Q: The target is a DUF2313 domain-containing protein, possibly just one domain of it: MNDTLRNLGKDELVELLEIYAKNLIALDGTWFQSLEREEGMDTAVRHDIEAWRRFSVSEARRIKKFLGLDERPGIEGLARALALRCQSAANVDEILVEGDELTYRIVDCRVQNARKRKGMGFHPCRSVGVVEYGVFAESIDDRISCECLSCFPDMTDDSCNCAWKFTLKA

The starting design is a 68-residue minibinder: VLELKIGDYTVRVDRLRNFYTGRYYLRLEVYNPKGYLQAWKNVKDTSDEAYIRRLAEELVERVERHRR

The predicted pose of the binder on its target:
């Protein structure tokens, strides 16, 4: 770690992590949009699904190790892991634990807001998100399942860009 | 940053900026007695501490209702 980073205060480092998360999502978006433009939305989504399938395993494993989570840390472990995702740093989100269930809401999604600002159609995230969040949760605790509550193109809640429910099963 | 004790729960109130709108908002962060995150709830930016406490109490009640 270089001296420039070491000399930053805590608040400055947090801000930098938010910038890094923004940059990661932007880079991902440039690849997605290149595929979308050249090959069409269906192809772009198909590749996005496989990218997130692989990335989500690695992401969950790194966060799980960083937090020192047990093999099966439950819904509380999932909440802690979700809070440290790059997506959480790049988006405006909400978390709610209610017993063996967790609701995760992305109130303002960086990807969807950028597309709206540019006059583009929405990103049809549902098919990608079921894989992304499902694999992430399963990698934290293999007893956890995920379902989509609301996500483009199947919006049921207009107070957020997407919402997911995680359930710890016996 | 404001920190509230509601029963045996801790609620931290952070003032954050929404990068997409440029507007500030408050995030209520609920931690159980073991220090584990139970909720992040976004609310409109305000200096009304009584209102903030009421929202925090409601959020803790919702979380606590399902406590094992």
């Amino acid at each position: 770690m270089n001296d420039t980073l070491r000399n930053l205060g805590k608040d400055e480092l947090v801000e930098l992590l938010e910038i890094y998360a923004k940059n990661l999502i932007a880079l991902d978006g440039t690849w997605f949009q290149s595929l979308e433009r050249e090959e069409g939305m269906d192809t772009a989504v198909r590749h996005d699904i496989e990218a997130w399938r692989r990335f989500s395993v690695s992401e969950a494993r790194r966060i799980k190790k960083f937090l020192g989570l047990d093999e099966r840390p439950g819904i509380e472990g999932l909440a802690r892991a979700l809070a440290l995702r790059c997506q959480s740093a790049a988006n405006v989100d909400e978390i709610l634990v209610e017993g063996d269930e967790l609701t995760y809401r992305i109130v303002d999604c960086r990807v969807q807001n950028a597309r709206k600002r540019k006059g583009m159609g929405f990103h049809p995230c549902r098919s990608v998100g079921v894989v992304e969040y499902g694999v992430f949760a399963e990698s934290i605790d293999d007893r956890i399942s995920c379902e989509c509550l609301s996500c483009f193109p199947d919006m049921t809640d207009d107070s957020c860009n997407c919402a997911w429910k995680f359930t710890l099963k016996a | 940053v404001l920190e509230l004790k509601i029963g045996d729960y801790t609620v931290r109130v952070d003032r954050l900026r929404n990068f997409y709108t440029g507007r500030y908002y408050l995030r209520l962060e609920v931690y159980n007695p073991k220090g584990y995150l139970q909720a992040w709830k976004n609310v409109k930016d305000t200096s009304d501490e009584a209102y903030i406490r009421r929202l925090a109490e409601e959020l803790v009640e919702r979380v606590e209702r399902h406590r094992r």

How does it sit?

A: The structures and binding effects here all come from computation, not measurement. The binder's fourth strand pairs with a target strand, its Gln38, Trp40 and Asn42 hydrogen-bonding along target residues 93 to 97. On one side, binder Asn18, Tyr20 and Tyr25 gather around target Val92. On the other, the binder's helix meets target Leu96 and Glu98. This design is the current lead.

Q: What happens when the binder takes Tyr20 to Ile, Leu37 to Phe and Asn42 to His?

A: By the model, this variant is far less likely to bind. In the lead, Tyr20 and Asn42 hydrogen-bond to the target backbone at Ala90 and Asp93, while Leu37 only grazes the surface. Losing the tyrosine or crowding the paired strands with histidine may matter, but no reliable pose emerges.

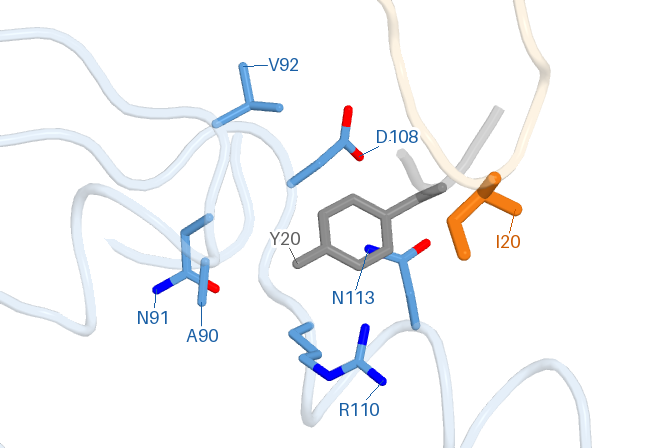
Tyr20 to Ile overlaid on the lead's pose near target Ala90 and Arg110, with the old side chain gray, the new orange and target residues blue. Only one of the repeated predictions is pictured each time, with dashes for its possible hydrogen bonds; some don't hold up in repeat predictions, and the text doesn't count them.

Q: And Tyr20 to Glu, Asn32 to His and Tyr36 to Arg?

A: Predicted binding is far less likely, and placement is uncertain. In the lead, binder loop residues Asn32 and Tyr36 both meet target Glu76. Tyr36 also lies against target Arg80, which could repel an arginine.

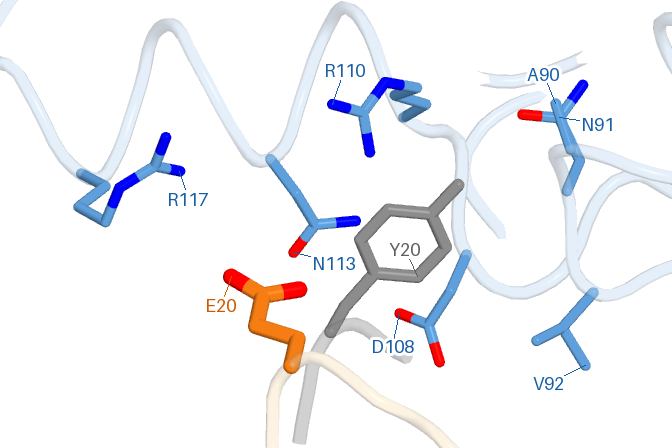
Tyr20 to Glu overlaid on the lead's pose, near target Asp108, Arg110 and Arg117.

Q: What about Gln38 to Trp with Ala39 to Val?

A: The model makes binding much less likely and finds no convincing pose. Binder Gln38 hydrogen-bonds to target Glu76, and Ala39 rests on target Leu96. Extra bulk may disturb the strand pairing.

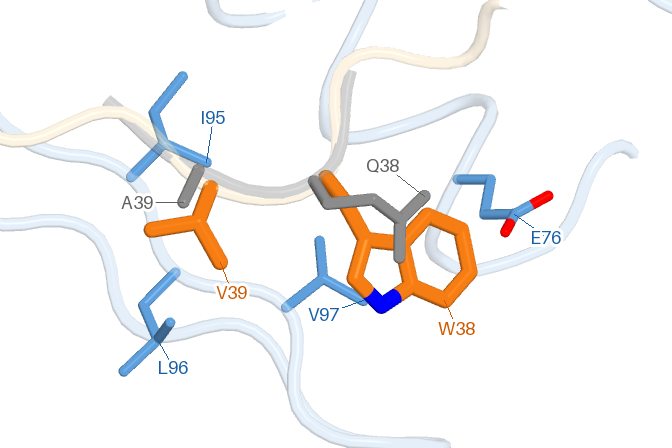
Gln38 to Trp and Ala39 to Val overlaid on the lead's pose, near target Glu76 and Leu96.

Q: How do Tyr20 to Trp and Arg68 to Lys fare?

A: The variant is less likely to bind, by the model. Lysine keeps the salt bridge to target Asp100. Tryptophan reaches target Ala114 and Arg117 but gives up Val92, Asp108 and the Ala90 hydrogen bond, making it the likelier cause.

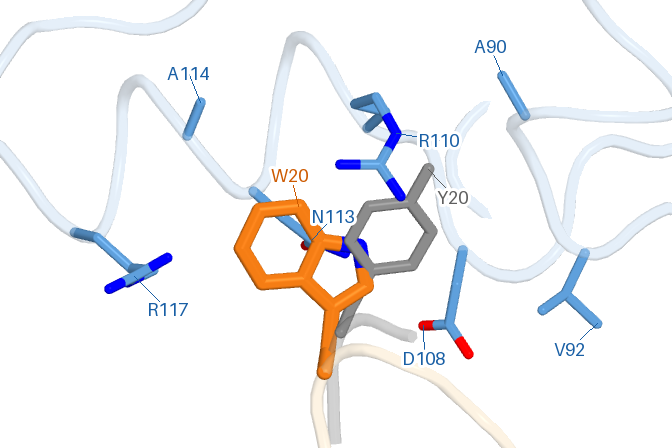
Tyr20 to Trp among target Ala90, Arg110, Ala114 and Arg117.

Q: What of Phe19 to Val with Tyr20 to Lys?

A: Modelled binding becomes far less likely. Binder position 19 hardly reaches the target either way, but Lys20 puts a positive charge beside target Arg110 and Arg117, suggesting repulsion. Binder Asn18 and Tyr25 also leave target Val92.

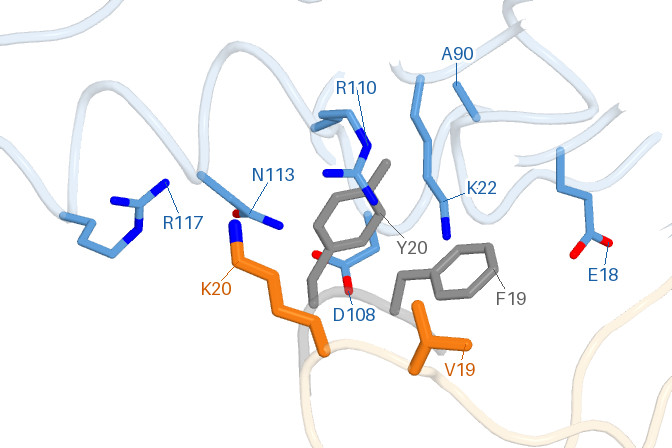
Tyr20 to Lys and Phe19 to Val, with target Lys22, Arg110 and Arg117.

Q: In the helix, what about Leu59 to Phe and Arg62 to Asp?

A: That variant is far less likely to bind in the model, with no dependable pose. Binder Leu59 only brushes target Leu96, whereas Arg62 forms a salt bridge with target Glu98. Aspartate would set acid against acid there.

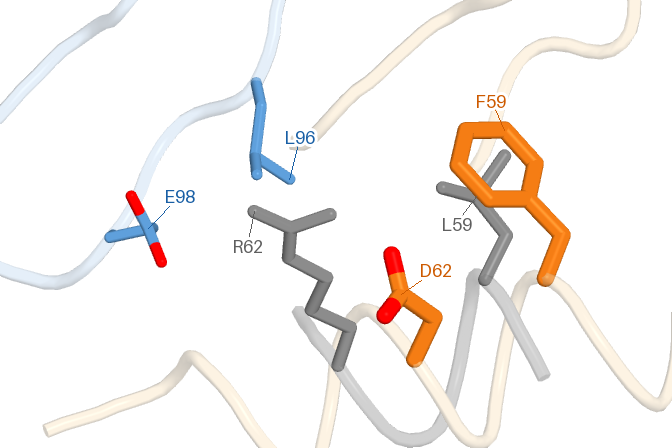
Arg62 to Asp and Leu59 to Phe, with target Leu96 and Glu98.

Q: And Asn42 to Arg with Arg62 to Asn?

A: The predicted chance of binding falls sharply, and the pose is unresolved. A long arginine may fit poorly where Asn42 meets target Asp93 and Glu94, and neutral Asn62 cannot keep the salt bridge to target Glu98.

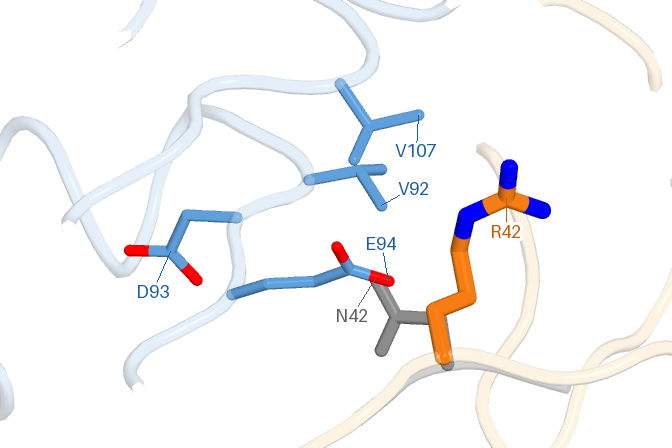
Asn42 to Arg overlaid on the lead's pose, near target Asp93 and Glu94.

Q: What do Tyr25 to Phe and Lys41 to Asn do?

A: They make binding far less likely, by the model. Phenylalanine still covers target Val92, but the short, neutral asparagine loses lysine's salt bridge to target Glu94, plausibly the main cost. Binder Arg62 also loses its packing.

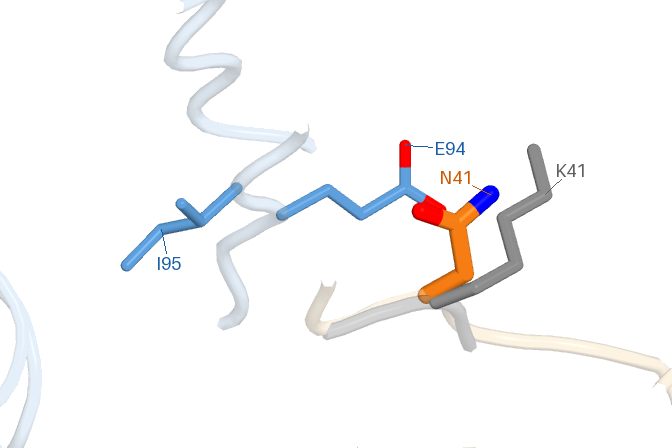
Lys41 to Asn beside target Glu94 and Ile95.

Q: How about Tyr20 to Phe with Leu59 to Lys?

A: Binding is predicted to be less likely. Lys59 makes no lasting contact, and the ring at binder position 20 moves to target Ile19 and Lys22. Tyrosine's hydroxyl may help locate the loop, though this variant doesn't isolate it.

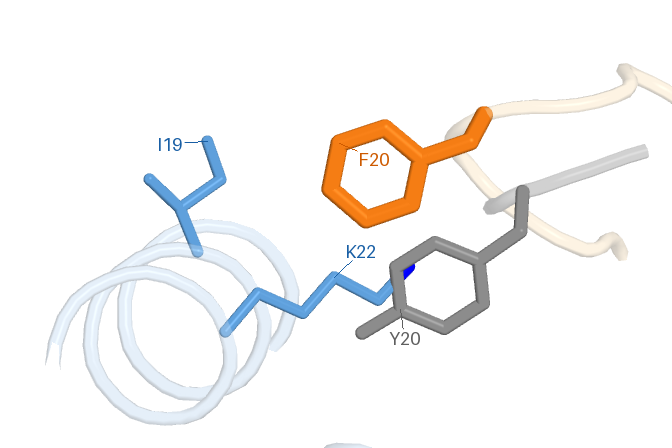
Tyr20 to Phe near target Ile19 and Lys22, with the old binder overlaid on the new pose.

Q: What comes of Tyr25 to Ile, Tyr36 to Glu and Ala39 to Tyr?

A: The model finds this variant much less likely to bind and cannot place it reliably. It removes rings that rest on target Val92, Glu76 and Arg80. Binder Glu36 could also repel target Glu76, and tyrosine may be too large for alanine's spot against target Leu96.

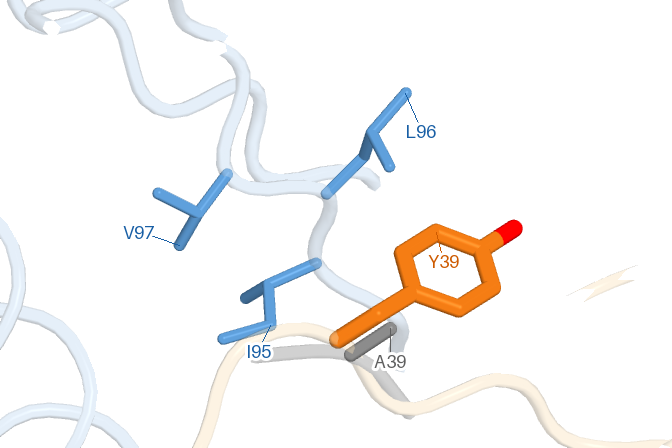
Ala39 to Tyr beside target Ile95, Leu96 and Val97.

Q: What about Asn18 to Phe with Trp40 to Arg?

A: This variant is more likely to bind, by the model, and becomes the current lead. Where tryptophan lay against target Asp93, arginine adds a salt bridge to it and a hydrogen bond to target Ser88, keeping the backbone pairing with Ile95. Binder Phe18 trades a hydrogen bond to target Asp108 for packing and stays on hydrophobic Val92. Either substitution could supply the gain.

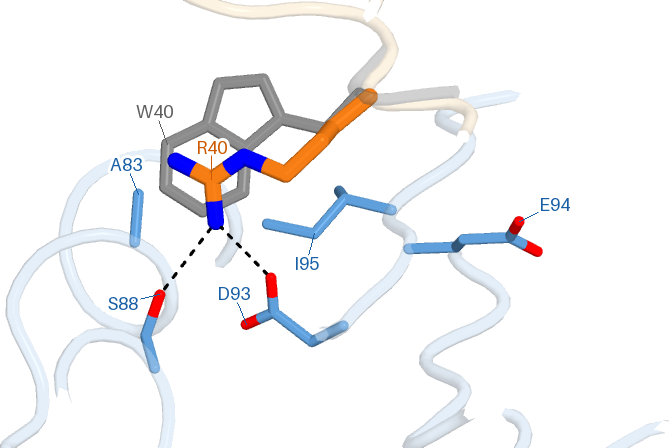
Trp40 to Arg among target Ser88, Asp93 and Ile95.

Q: From there, how do Asn42 to Asp, His66 to Phe and Arg68 to Ala fare?

A: Binding is far less likely in the prediction. Binder Asp42 loses asparagine's hydrogen bonds along the target strand and brings a negative charge close to target Asp93. Phe66 lies on target Glu98 as histidine does, while Ala68 drops the salt bridge to target Asp100. Both charge changes could contribute.

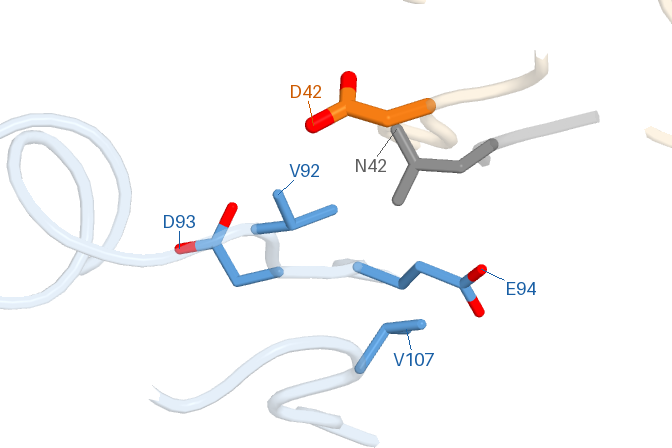
Asn42 to Asp next to target Val92, Asp93 and Glu94.

Q: And Phe19 to Glu, Thr21 to Ser and Asn42 to Ala?

A: By the model, binding is more likely, so all three join the current lead. In the binder's loop, position 19 leaves target Asp108 and Arg110 for a salt bridge with target Lys22, and Ser21 makes a hydrogen bond to Asp108 that threonine lacks. Binder Phe18 spreads onto target Asn91, Cys109 and Arg110. Ala42 keeps only its backbone hydrogen bond to target Glu94, suggesting that asparagine's side-chain bonds are dispensable here. The gain can't be assigned to one substitution.

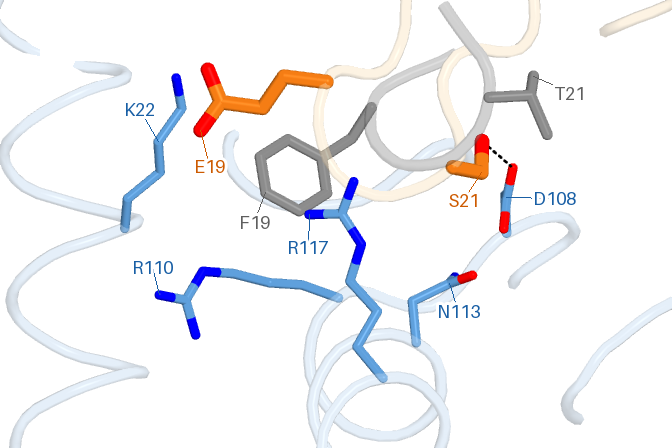
Phe19 to Glu and Thr21 to Ser, with target Lys22, Asp108 and Arg110.

Q: What do Val43 to Ile, Glu49 to Leu and Leu59 to Val do?

A: The modelled chance of binding stays about the same, and the lead stands. These binder positions, one in the fourth strand and two in the helix, hold no lasting contact with the target before or after.

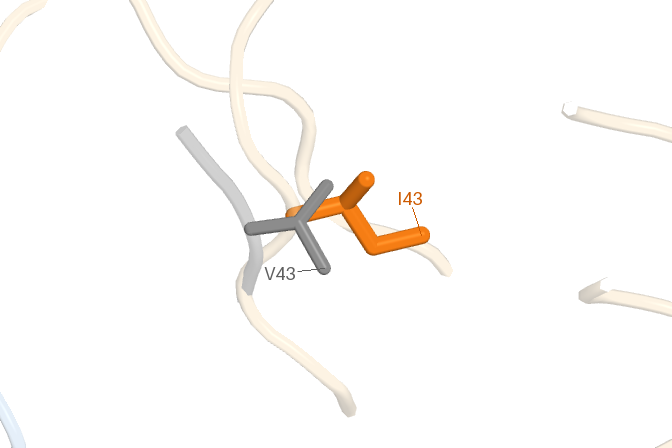
Val43 to Ile, with no target residue near enough to show.

Q: How about Asp8 to Arg with Arg12 to Leu?

A: The variant is about as likely to bind as the current lead, by the model, and is not kept. Both positions lie off the interface, which probably explains why their charges matter little.

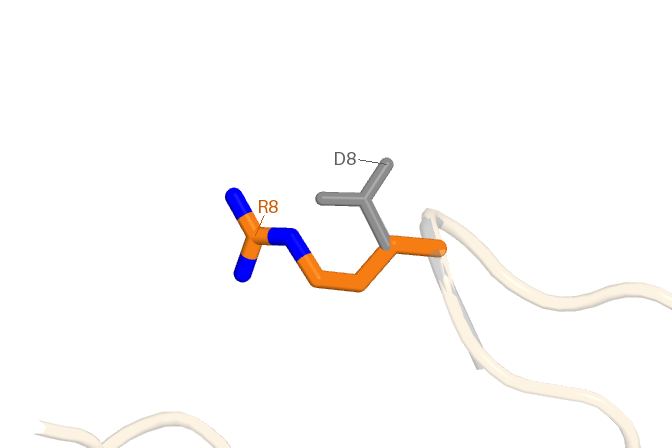
Asp8 to Arg, with no target residue in range.

Q: What of Gln38 to Met with Arg67 to Glu?

A: Predicted binding is essentially unchanged, so the lead remains. Methionine gives up the hydrogen bond to target Glu76 but keeps the backbone pairing with target Val97 and packs against it, perhaps an even trade. Binder position 67 has no stable contact either way.

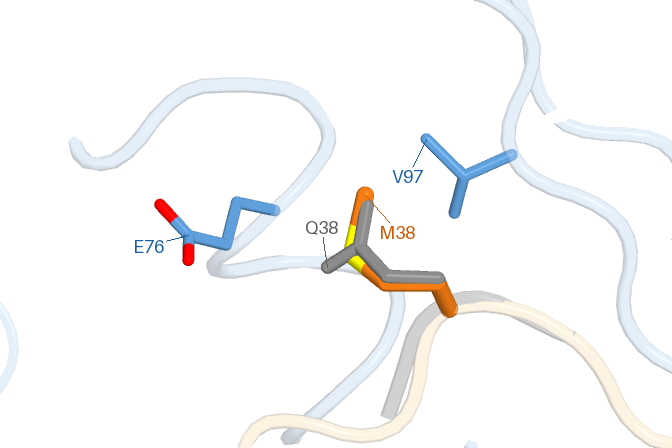
Gln38 to Met near target Glu76 and Val97.

Q: What happens with Tyr20 to Glu, Ala39 to Asn and Arg40 to Leu?

A: The model rates this variant less likely to bind. Binder Glu20 gains salt bridges to target Arg110 and Arg117, and Asn39 rests on target Leu96. Leu40 keeps the strand pairing but loses arginine's bonds to target Ser88 and Asp93. That loss, or the missing tyrosine ring, may outweigh the new contacts.

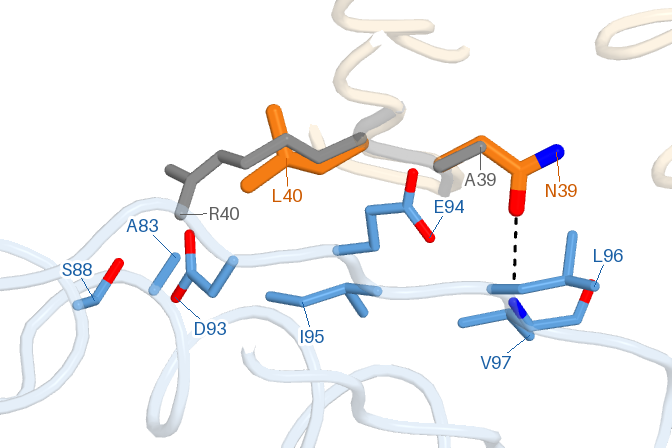
Arg40 to Leu and Ala39 to Asn, with target Ser88, Asp93, Ile95 and Leu96.

Q: And Lys5 to Gln with Glu49 to Leu?

A: They leave binding about as likely in the model, and neither is carried forward. Binder position 5, in the first strand, and position 49, in the helix, don't engage the target with either side chain.

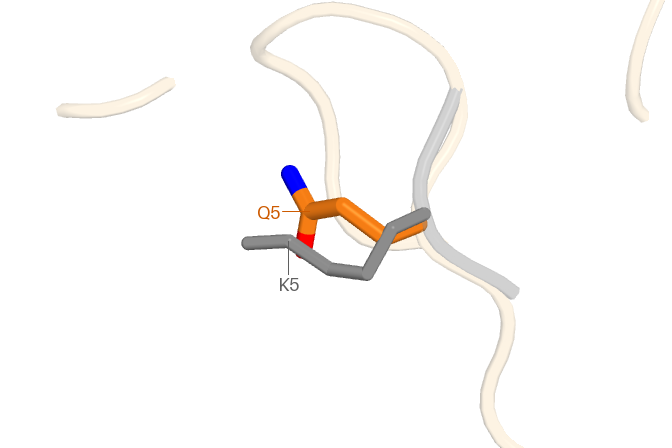
Lys5 to Gln, with no target residue close by.

Q: How do Gln38 to Met, Ser47 to Asp and Arg67 to Glu fare?

A: There is no clear change in predicted binding, and the lead holds. Binder Met38 again swaps the bond to target Glu76 for packing on Val97, while the two new loop acids find no steady partner.

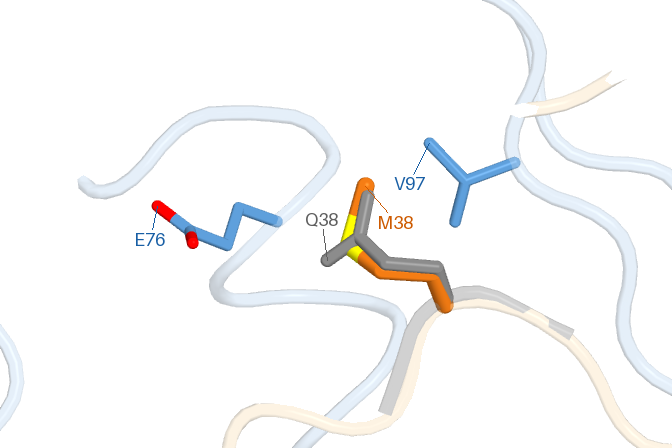
Gln38 to Met alongside target Glu76 and Val97.

Q: Which design comes out best overall?

A: The one carrying Asn18 to Phe, Phe19 to Glu, Thr21 to Ser, Trp40 to Arg and Asn42 to Ala. By the model it is far more likely to bind than the start, with a confidently predicted interface.

Its sequence is: VLELKIGDYTVRVDRLRFEYSGRYYLRLEVYNPKGYLQARKAVKDTSDEAYIRRLAEELVERVERHRR

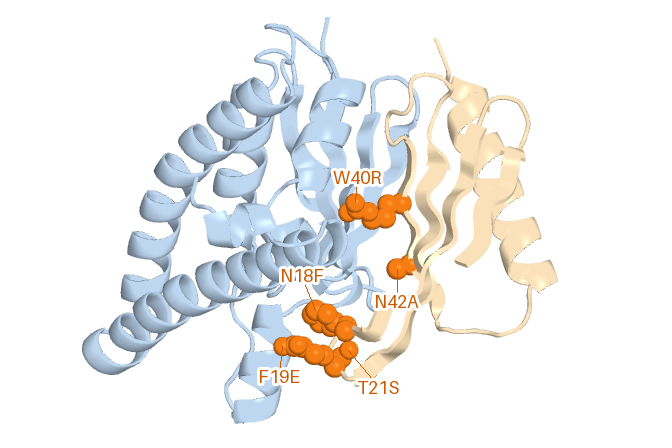
The final complex, with the target pale blue, the binder pale orange and side chains that differ from the start as orange spheres.

Q: So what does this target want from a binder?

A: The predictions favor a strand that pairs with target Glu94, Ile95 and Val97, with positive side chains facing the nearby acids: binder Arg40 to target Asp93, Lys41 to Glu94 and, from the helix, Arg62 to Glu98. Small residues seem to suit binder positions 39 and 42, while 38 accepts glutamine or methionine.

Beside the strand, they favor aromatic binder residues: Phe18 and Tyr25 over target Val92, Tyr20 against Arg110 and Tyr36 against Glu76 and Arg80. Binder Glu19 pairs with target Lys22, and binder Ser21, Arg23 and Tyr25 give target Asp108 polar partners.

Because substitutions come in groups, single-position lessons are inferences. Still, the predictions argue against replacing binder Tyr20, especially with a positive charge, against bulk at 39 or 42, against acids at 42 or 62, and against removing the positive charges at 40, 41 and 62.